# Nanobody design review: a Streptomyces rhodanese domain-containing protein

The target is a rhodanese domain-containing protein from Streptomyces, possibly a single domain of it: MPALPRPAGTVAGCVTWYAPTDLPALAEDHPEGAYDAHDPAGFEALLLGGAPAERPDAARDASPVTHAGPQAPPFLILHGTDDVLIPARQSVRLAEALRAAGHEPGLRLLDGGDHLWVGLTDADVEDCFTRTVDFARRRTGGG

The starting nanobody, numbered sequentially rather than by an antibody scheme: EVQLVESGGGVVQPGGSLRLSCVASRISLRNSLVAWYRQTPGNQRDWLATILNELLKNYADSVKGRFTVSRDNAKNTVYLQMNSLRPEDTALYYCRDKFRNYWGQGTLVTVSS

A model of the two together, with the target as the first chain:
């Protein structure tokens, strides 16, 4: 499930699956010509109320990397390496920003995975679920 | 194979209404991003509306206030309700799954007096 993390006052942890995290960098992270930051029909435009290129301040503010400060919660970040919709570089950027702020996020890149885990085996998908549940248990009281 | 099938097109007088349907097979449209477009001969397809869910929708300025997009997940269907139709709304209408990049074959809407 893709998600754009939001700041929260009592969040014990955050798990992201193939999430966009740095909207201003989406065009850079895609192959040249593969991403149109002016596309009004895209998911980013839906969230921002207009194409990201038309709303650069809103795009920055909506990007998790912008909010990866010392007060960020623990993160588990999962992304397929072959995701053509949201390049895996997006999750790498979030992990880098969190590390720069003093955190040790979990980053797991799944070989061959496209968006929505297309191309992964059933075992790989189950591993994503297991890691997510284990992380949630550790952050909510035990383990 | 995955198919998106549009239906509900037809001939209607100016000021009339039509409801278009986009039904998916072999994939679930739940949690997918679905958009409507239209095309006139010799032109590129124009974006009209996008829906993720009932709370997150967007419309092109040319149709805002006249067209409404909605979905019925139990029927795996996305709708485009078109009101106050004008002759310039005459076009072939397509739905598209934006996450998986599937297109339907289109349904023709003709608005004529």
């Amino acid at each position: 499930m893709p998600a754009l993390p939001r700041p929260a006052g009592t969040v014990a942890g955050c798990v992201t699956w193939y999430a966009p995290t740095d909207l201003p960098a989406l065009a850079e992270d895609h192959p040249e010509g593969a991403y149109d930051a002016h596309d009004p029909a895209g998911f980013e435009a839906l969230l921002l109320g207009g194409a990201p290129a038309e709303r650069p301040d809103a795009a920055r503010d909506a990007s998790p990397v912008t909010h990866a400060g010392p007060q960020a919660p623990p993160f588990l970040i999962l992304h397929g390496t072959d995701d053509v919709l949201i390049p895996a570089r997006q999750s790498v950027r979030l992990a880098e920003a969190l590390r720069a702020a003093g955190h040790e996020p979990g980053l797991r890149l799944l070989d061959g995975g496209d968006h929505l885990w297309v191309g992964l085996t059933d075992a790989d998908v189950e591993d994503c679920f297991t890691r997510t549940v284990d992380f949630a248990r550790r952050r909510t009281g035990g383990g | 194979e995955v198919q998106l099938v549009e239906s509900g097109g037809g001939v209607v007088q100016p000021g009339g209404s039509l409801r278009l349907s986009c039904v998916a097979s072999r994939i679930s449209l739940r949690n997918s991003l679905v958009a409507w477009y239209r095309q006139t001969p010799g032109n590129q397809r124009d974006w009209l509306a996008t829906i993720l869910n009932e709370l997150l929708k967007n419309y092109a300025d040319s149709v805002k206030g006249r067209f409404t997009v909605s979905r019925d997940n139990a029927k795996n269907t996305v709708y485009l309700q078109m009101n106050s139709l004008r002759p310039e709304d005459t076009a072939l209408y397509y739905c598209r799954d934006k996450f998986r990049n599937y297109w339907g074959q289109g349904t023709l809407v003709t608005v004529s007096s």

All structures and outcomes here are model predictions, and none has been tested experimentally.

## The target's Asp39 to Leu46 stretch

Round 1 puts tyrosine in place of the binder's Lys98, a CDR3 residue that forms a salt bridge with target Asp39 and rests against Ala41. Essentially, the substitution leaves predicted binding as it was, and the starting design remains the reference. Tyr98 hydrogen-bonds to Asp39 and contacts Ala41 and Gly42, which may offset the lost charge pair.

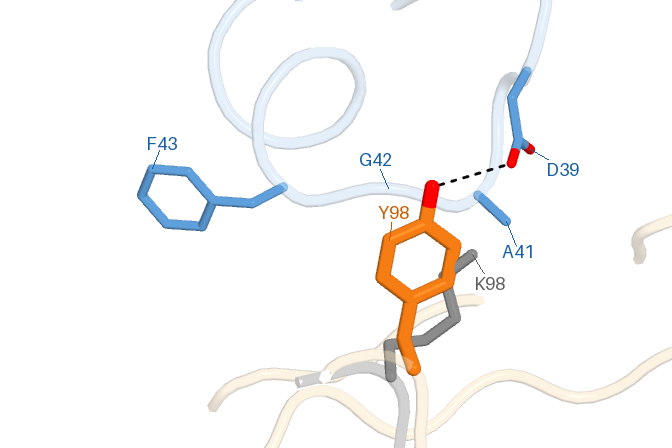
Tyrosine in place of Lys98 near target Asp39, Ala41, Gly42 and Phe43, with the old side chain gray, the new one orange and target residues blue. Throughout, dashed lines are the polar contacts of just the one model drawn; a bond that most other predictions lack is treated as absent in the text.

Round 2 tries tyrosine in place of Leu56, which lies in CDR2 against target Leu46. For predicted binding, this is very harmful. The variant has no reliable placement on the target, possibly because a long, rigid ring fits poorly where two leucines met.

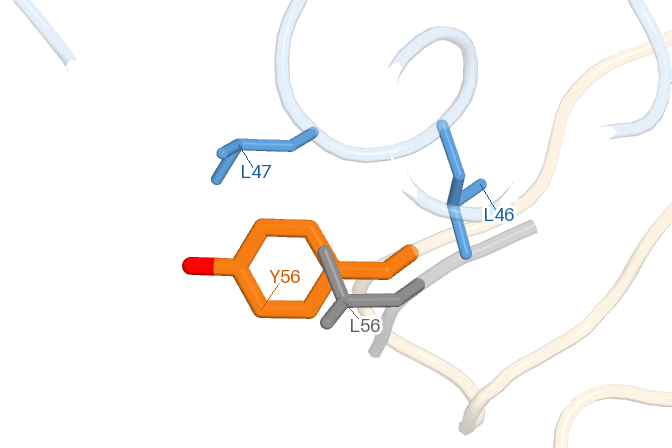
Tyrosine in place of Leu56, with target Leu46 and Leu47.

Round 3 combines glutamate in place of Leu33, asparagine in place of Thr50 and phenylalanine in place of Leu52. Both leucines contact target Phe43, Leu33 also meets Gly42, and Thr50 grazes Ala41 and Leu46. With these substitutions, the modelled interaction is severely undermined. No dependable complex emerges. A charge beside Phe43 is a plausible cause, but the three effects cannot be separated.

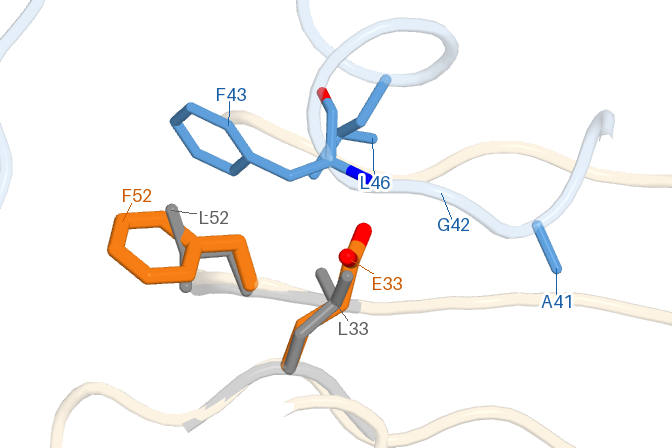
Phenylalanine in place of Leu52 and glutamate in place of Leu33, overlaid on the reference pose with target Ala41, Gly42, Phe43 and Leu46.

Round 4 places asparagine at Lys57, a CDR2 residue that only brushes target Leu46. The predicted effect is a probable wash, and the reference stays. Asn57 is just as peripheral, suggesting that the lysine's charge contributes little.

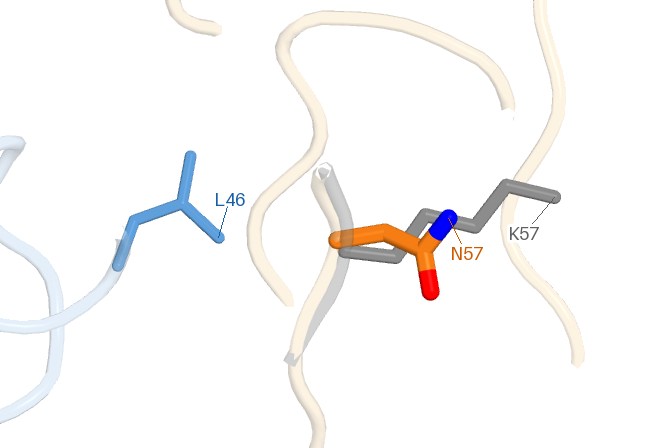
Asparagine in place of Lys57, with target Leu46.

Round 5 tests lysine in place of Leu33, the CDR1 residue against target Gly42 and Phe43. All told, this variant is predicted to bind far more weakly. Its position on the target is unresolved. Burying a charged group against Phe43 would probably cost hydration that this nonpolar surface cannot replace.

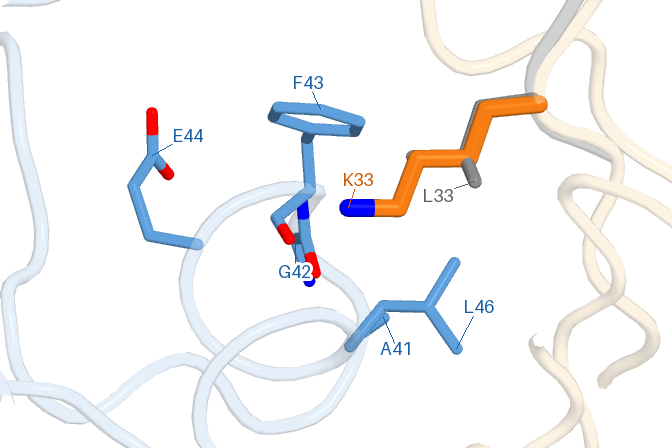
Lysine in place of Leu33, overlaid on the reference pose with target Ala41, Gly42, Phe43, Glu44 and Leu46.

Round 6 puts valine in place of Thr50, which lightly touches target Ala41 and Leu46. This basically leaves expected binding unchanged, so threonine stays. Valine, similar in shape but nonpolar, sits more firmly against both residues, yet the closer contact brings no evident benefit.

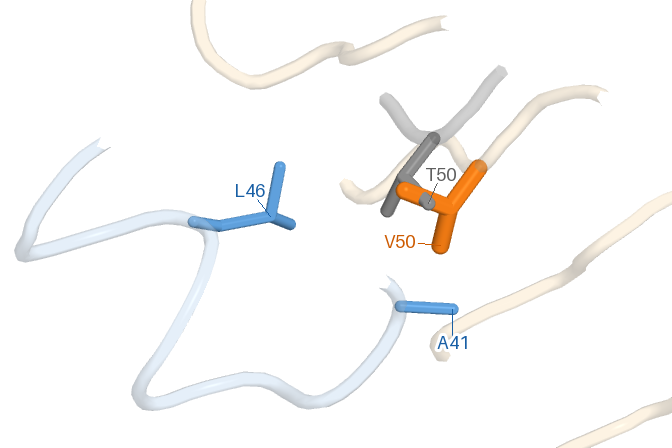
Valine in place of Thr50, with target Ala41 and Leu46.

Round 7 introduces arginine in place of Asn58, a CDR2 residue in slight contact with target Pro40, Ala45 and Leu46. For predicted binding, the substitution is beneficial, and the variant becomes the reference. Arg58 hydrogen-bonds to the Pro40 backbone and lies along Ala45, Leu46 and Gly49. Its length probably lets it cover nonpolar surface while its tip reaches a backbone carbonyl.

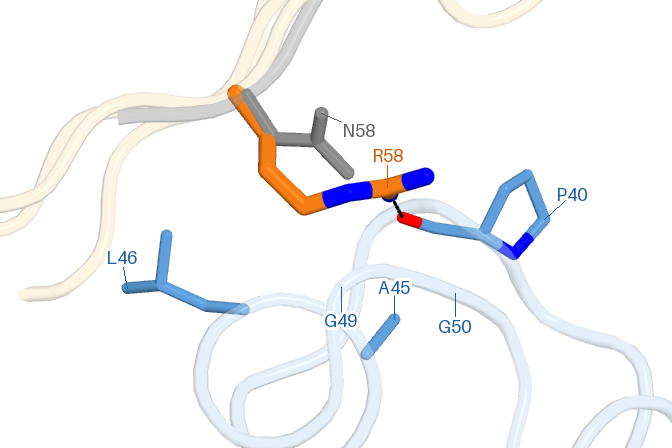
Arginine in place of Asn58, with target Pro40, Ala45, Leu46, Gly49 and Gly50.

## CDR3 and the neighbouring loops

Round 8 combines glycine in place of Arg96 with tyrosines in place of Lys98 and Phe99. In the reference, Arg96 has no lasting target contact, Lys98 pairs with Asp39 and touches Ala41, and Phe99 meets Leu85. With these substitutions, the modelled interaction is reinforced, and all three carry forward in the new reference.

The binder shifts on the target. Tyr98 contacts Tyr35, Asp39, Ala41 and Gly42 and hydrogen-bonds to the Asp36 backbone. Tyr99 contacts His30, Tyr35, Phe43 and Leu85 and hydrogen-bonds to the Phe43 backbone. Gly96 makes no steady contact, while the binder's Asn31 now reaches target His115 and Leu116, bonding to the former's backbone. The broader footprint may explain the gain, but no single substitution can be credited, and Tyr98 alone was neutral in round 1.

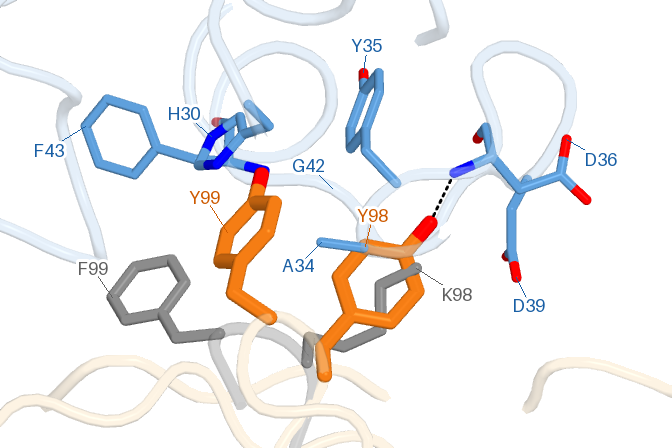
Tyrosines in place of Phe99 and Lys98, with the old binder overlaid on the new pose beside target His30, Ala34, Tyr35, Asp36, Asp39, Gly42 and Phe43.

Round 9 tries serine in place of Leu56, tyrosine in place of Arg58 and lysine in place of Tyr98. Leu56 and Arg58 share target Leu46, Arg58 bonds to the Pro40 and Gly49 backbones, and Tyr98 spans Tyr35 to Gly42. The prediction is a probable, severe impairment. No credible binding arrangement remains, perhaps because several anchors change at once; their individual shares are unknown.

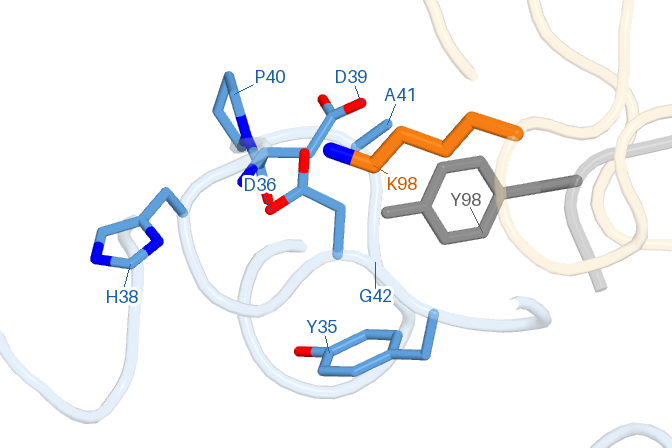
Lysine in place of Tyr98, overlaid on the reference pose with target Tyr35, Asp36, His38, Asp39, Pro40, Ala41 and Gly42.

## Around target Ala41 and Phe43

Round 10 puts glycine in place of the binder's Ala35, which just reaches target Ala41. Overall, this variant is expected to bind much more weakly. It finds no trustworthy placement, and so faint a contact does not explain the loss. Glycine may loosen the binder's own structure.

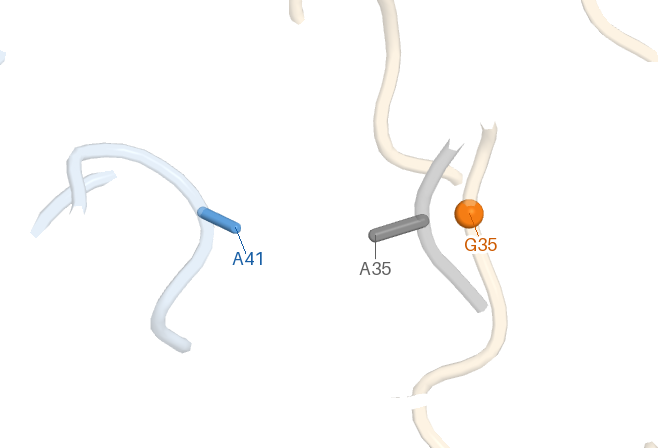
Glycine in place of Ala35, overlaid on the reference pose with target Ala41.

Round 11 tests isoleucine in place of Thr50, which now hydrogen-bonds to the backbone of target Ala41. What this does is sharply reduce predicted binding. The complex is left undefined. Isoleucine adds bulk and removes the hydroxyl, and either could matter; valine was tolerated, but in the earlier pose, which lacked this bond.

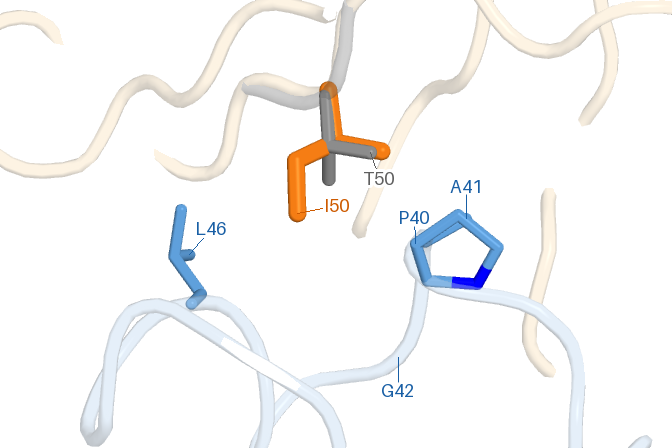
Isoleucine in place of Thr50, overlaid on the reference pose with target Pro40, Ala41, Gly42 and Leu46.

Round 12 places asparagine at Tyr98, whose ring contacts target Tyr35, Asp39, Ala41 and Gly42 and which bonds to the Asp36 backbone. For predicted binding, this is harmful, and tyrosine stays. Asn98 only skims Ala34, Tyr35 and Asp39, and is probably too short to fill the site. New contacts from binder Asn31 to target Asp114 and Val118, and from Arg58 to Ala45, do not compensate.

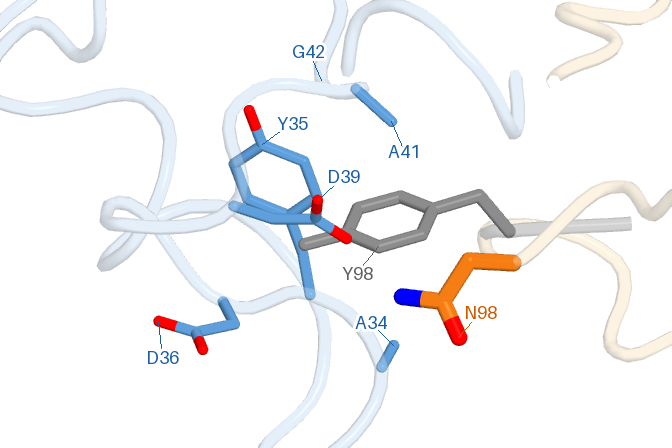
Asparagine in place of Tyr98, with target Ala34, Tyr35, Asp36, Asp39, Ala41 and Gly42.

Round 13 tries aspartate in place of Leu33, still against target Gly42 and Phe43. Owing to this substitution, the computed interaction is badly undermined. The binder has no convincing docked position. Together with the lysine result, this suggests that the site rejects charge of either sign.

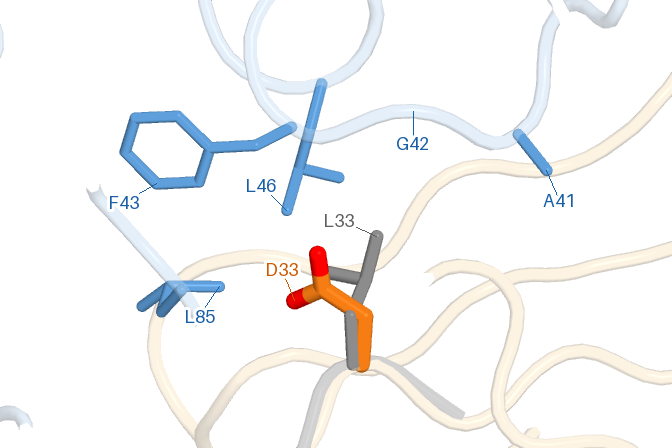
Aspartate in place of Leu33, overlaid on the reference pose with target Ala41, Gly42, Phe43, Leu46 and Leu85.

Round 14 combines glutamate in place of Lys57, phenylalanine in place of Tyr98 and arginine in place of Tyr99. Lys57 brushes target Leu46, while the tyrosines bond to the Asp36 and Phe43 backbones and cover nearby side chains. The modelled result is a probable, large impairment. No reliable complex forms in the prediction. Losing both hydroxyls or bringing charge near Phe43 and Leu85 could be responsible, but no substitution is isolated.

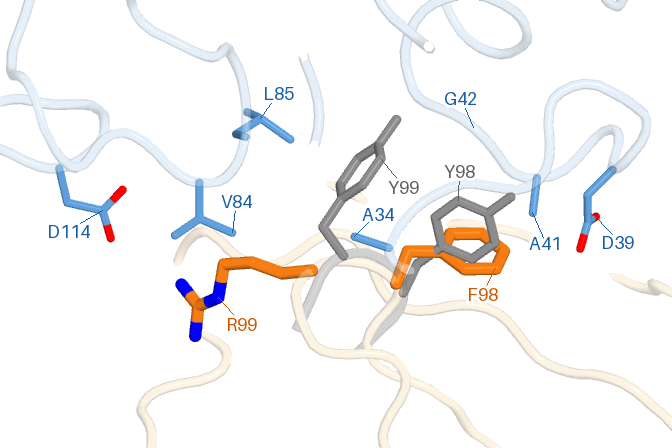
Arginine in place of Tyr99 and phenylalanine in place of Tyr98, overlaid on the reference pose with target Ala34, Asp39, Ala41, Gly42, Val84, Leu85 and Asp114.

Round 15 puts tryptophan in place of Thr50, the hydrogen-bond partner of the target's Ala41 backbone. Altogether, this variant is predicted to bind far more weakly. Its placement is uncertain. As with isoleucine, a larger side chain without the hydroxyl seems ill-suited to this spot.

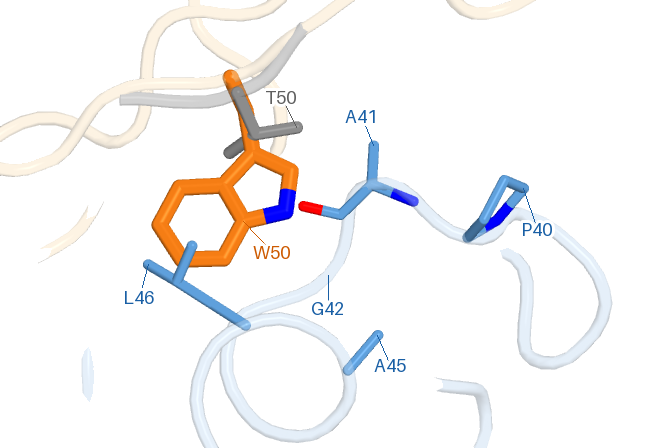
Tryptophan in place of Thr50, overlaid on the reference pose with target Pro40, Ala41, Gly42, Ala45 and Leu46.

## CDR1 and the target's Asp114 to Val118 loop

Round 16 introduces threonine in place of Ser28, a CDR1 residue with no persistent target contact. The substitution boosts predicted binding, and the variant becomes the reference. Thr28 itself only grazes target Val118. However, binder Asn31 gains a hydrogen bond to Asp114 and contact with Val118, and Leu56 reaches target Leu47. The benefit may therefore be indirect, with the branched side chain adjusting how CDR1 sits.

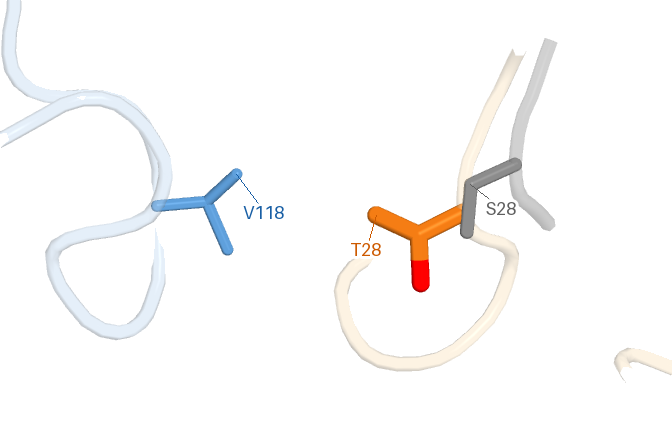
Threonine in place of Ser28, with target Val118.

## The interface as a whole

The best design is the round 16 variant, carrying Thr28, Arg58, Gly96, Tyr98 and Tyr99. Its predicted binding is far better than the starting design's, although the modelled interface is only moderately confident.

Its sequence: EVQLVESGGGVVQPGGSLRLSCVASRITLRNSLVAWYRQTPGNQRDWLATILNELLKRYADSVKGRFTVSRDNAKNTVYLQMNSLRPEDTALYYCGDYYRNYWGQGTLVTVSS

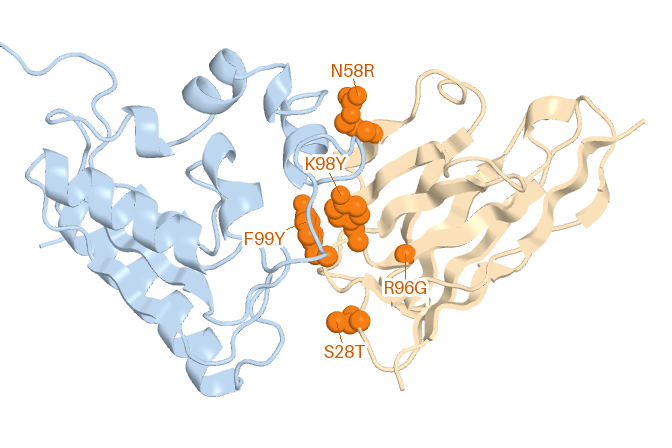
The final complex, with the target pale blue, the binder pale orange and side chains that differ from the start as orange spheres.

The predictions favor nonpolar cover for the target's hydrophobic surface: binder Leu33 and Leu52 against Phe43 and Leu85, Leu56 against Leu46 and Leu47, and framework Trp47 against Pro40 and Ala41. They favor a long arginine at 58, lying along target Leu46 and Gly49, and a small threonine at 50, bonded to the Ala41 backbone.

In CDR3, they favor tyrosines that combine ring contact with hydrogen bonding, alongside Gly96. Tyr98 ends up bonded to target Asp39, and Tyr99 to the Phe43 backbone, though Tyr99 and Gly96 were never introduced alone. Threonine is preferred to serine at 28. Other polar contacts in the model are untested by substitution: binder Tyr37 with Asp39, Asn31 with Asp114 and His115, and Arg100 in a salt bridge with Asp114.

The predictions argue against charge at binder position 33, bulk at 50, tyrosine at 56, glycine at 35 and a short side chain such as asparagine at 98.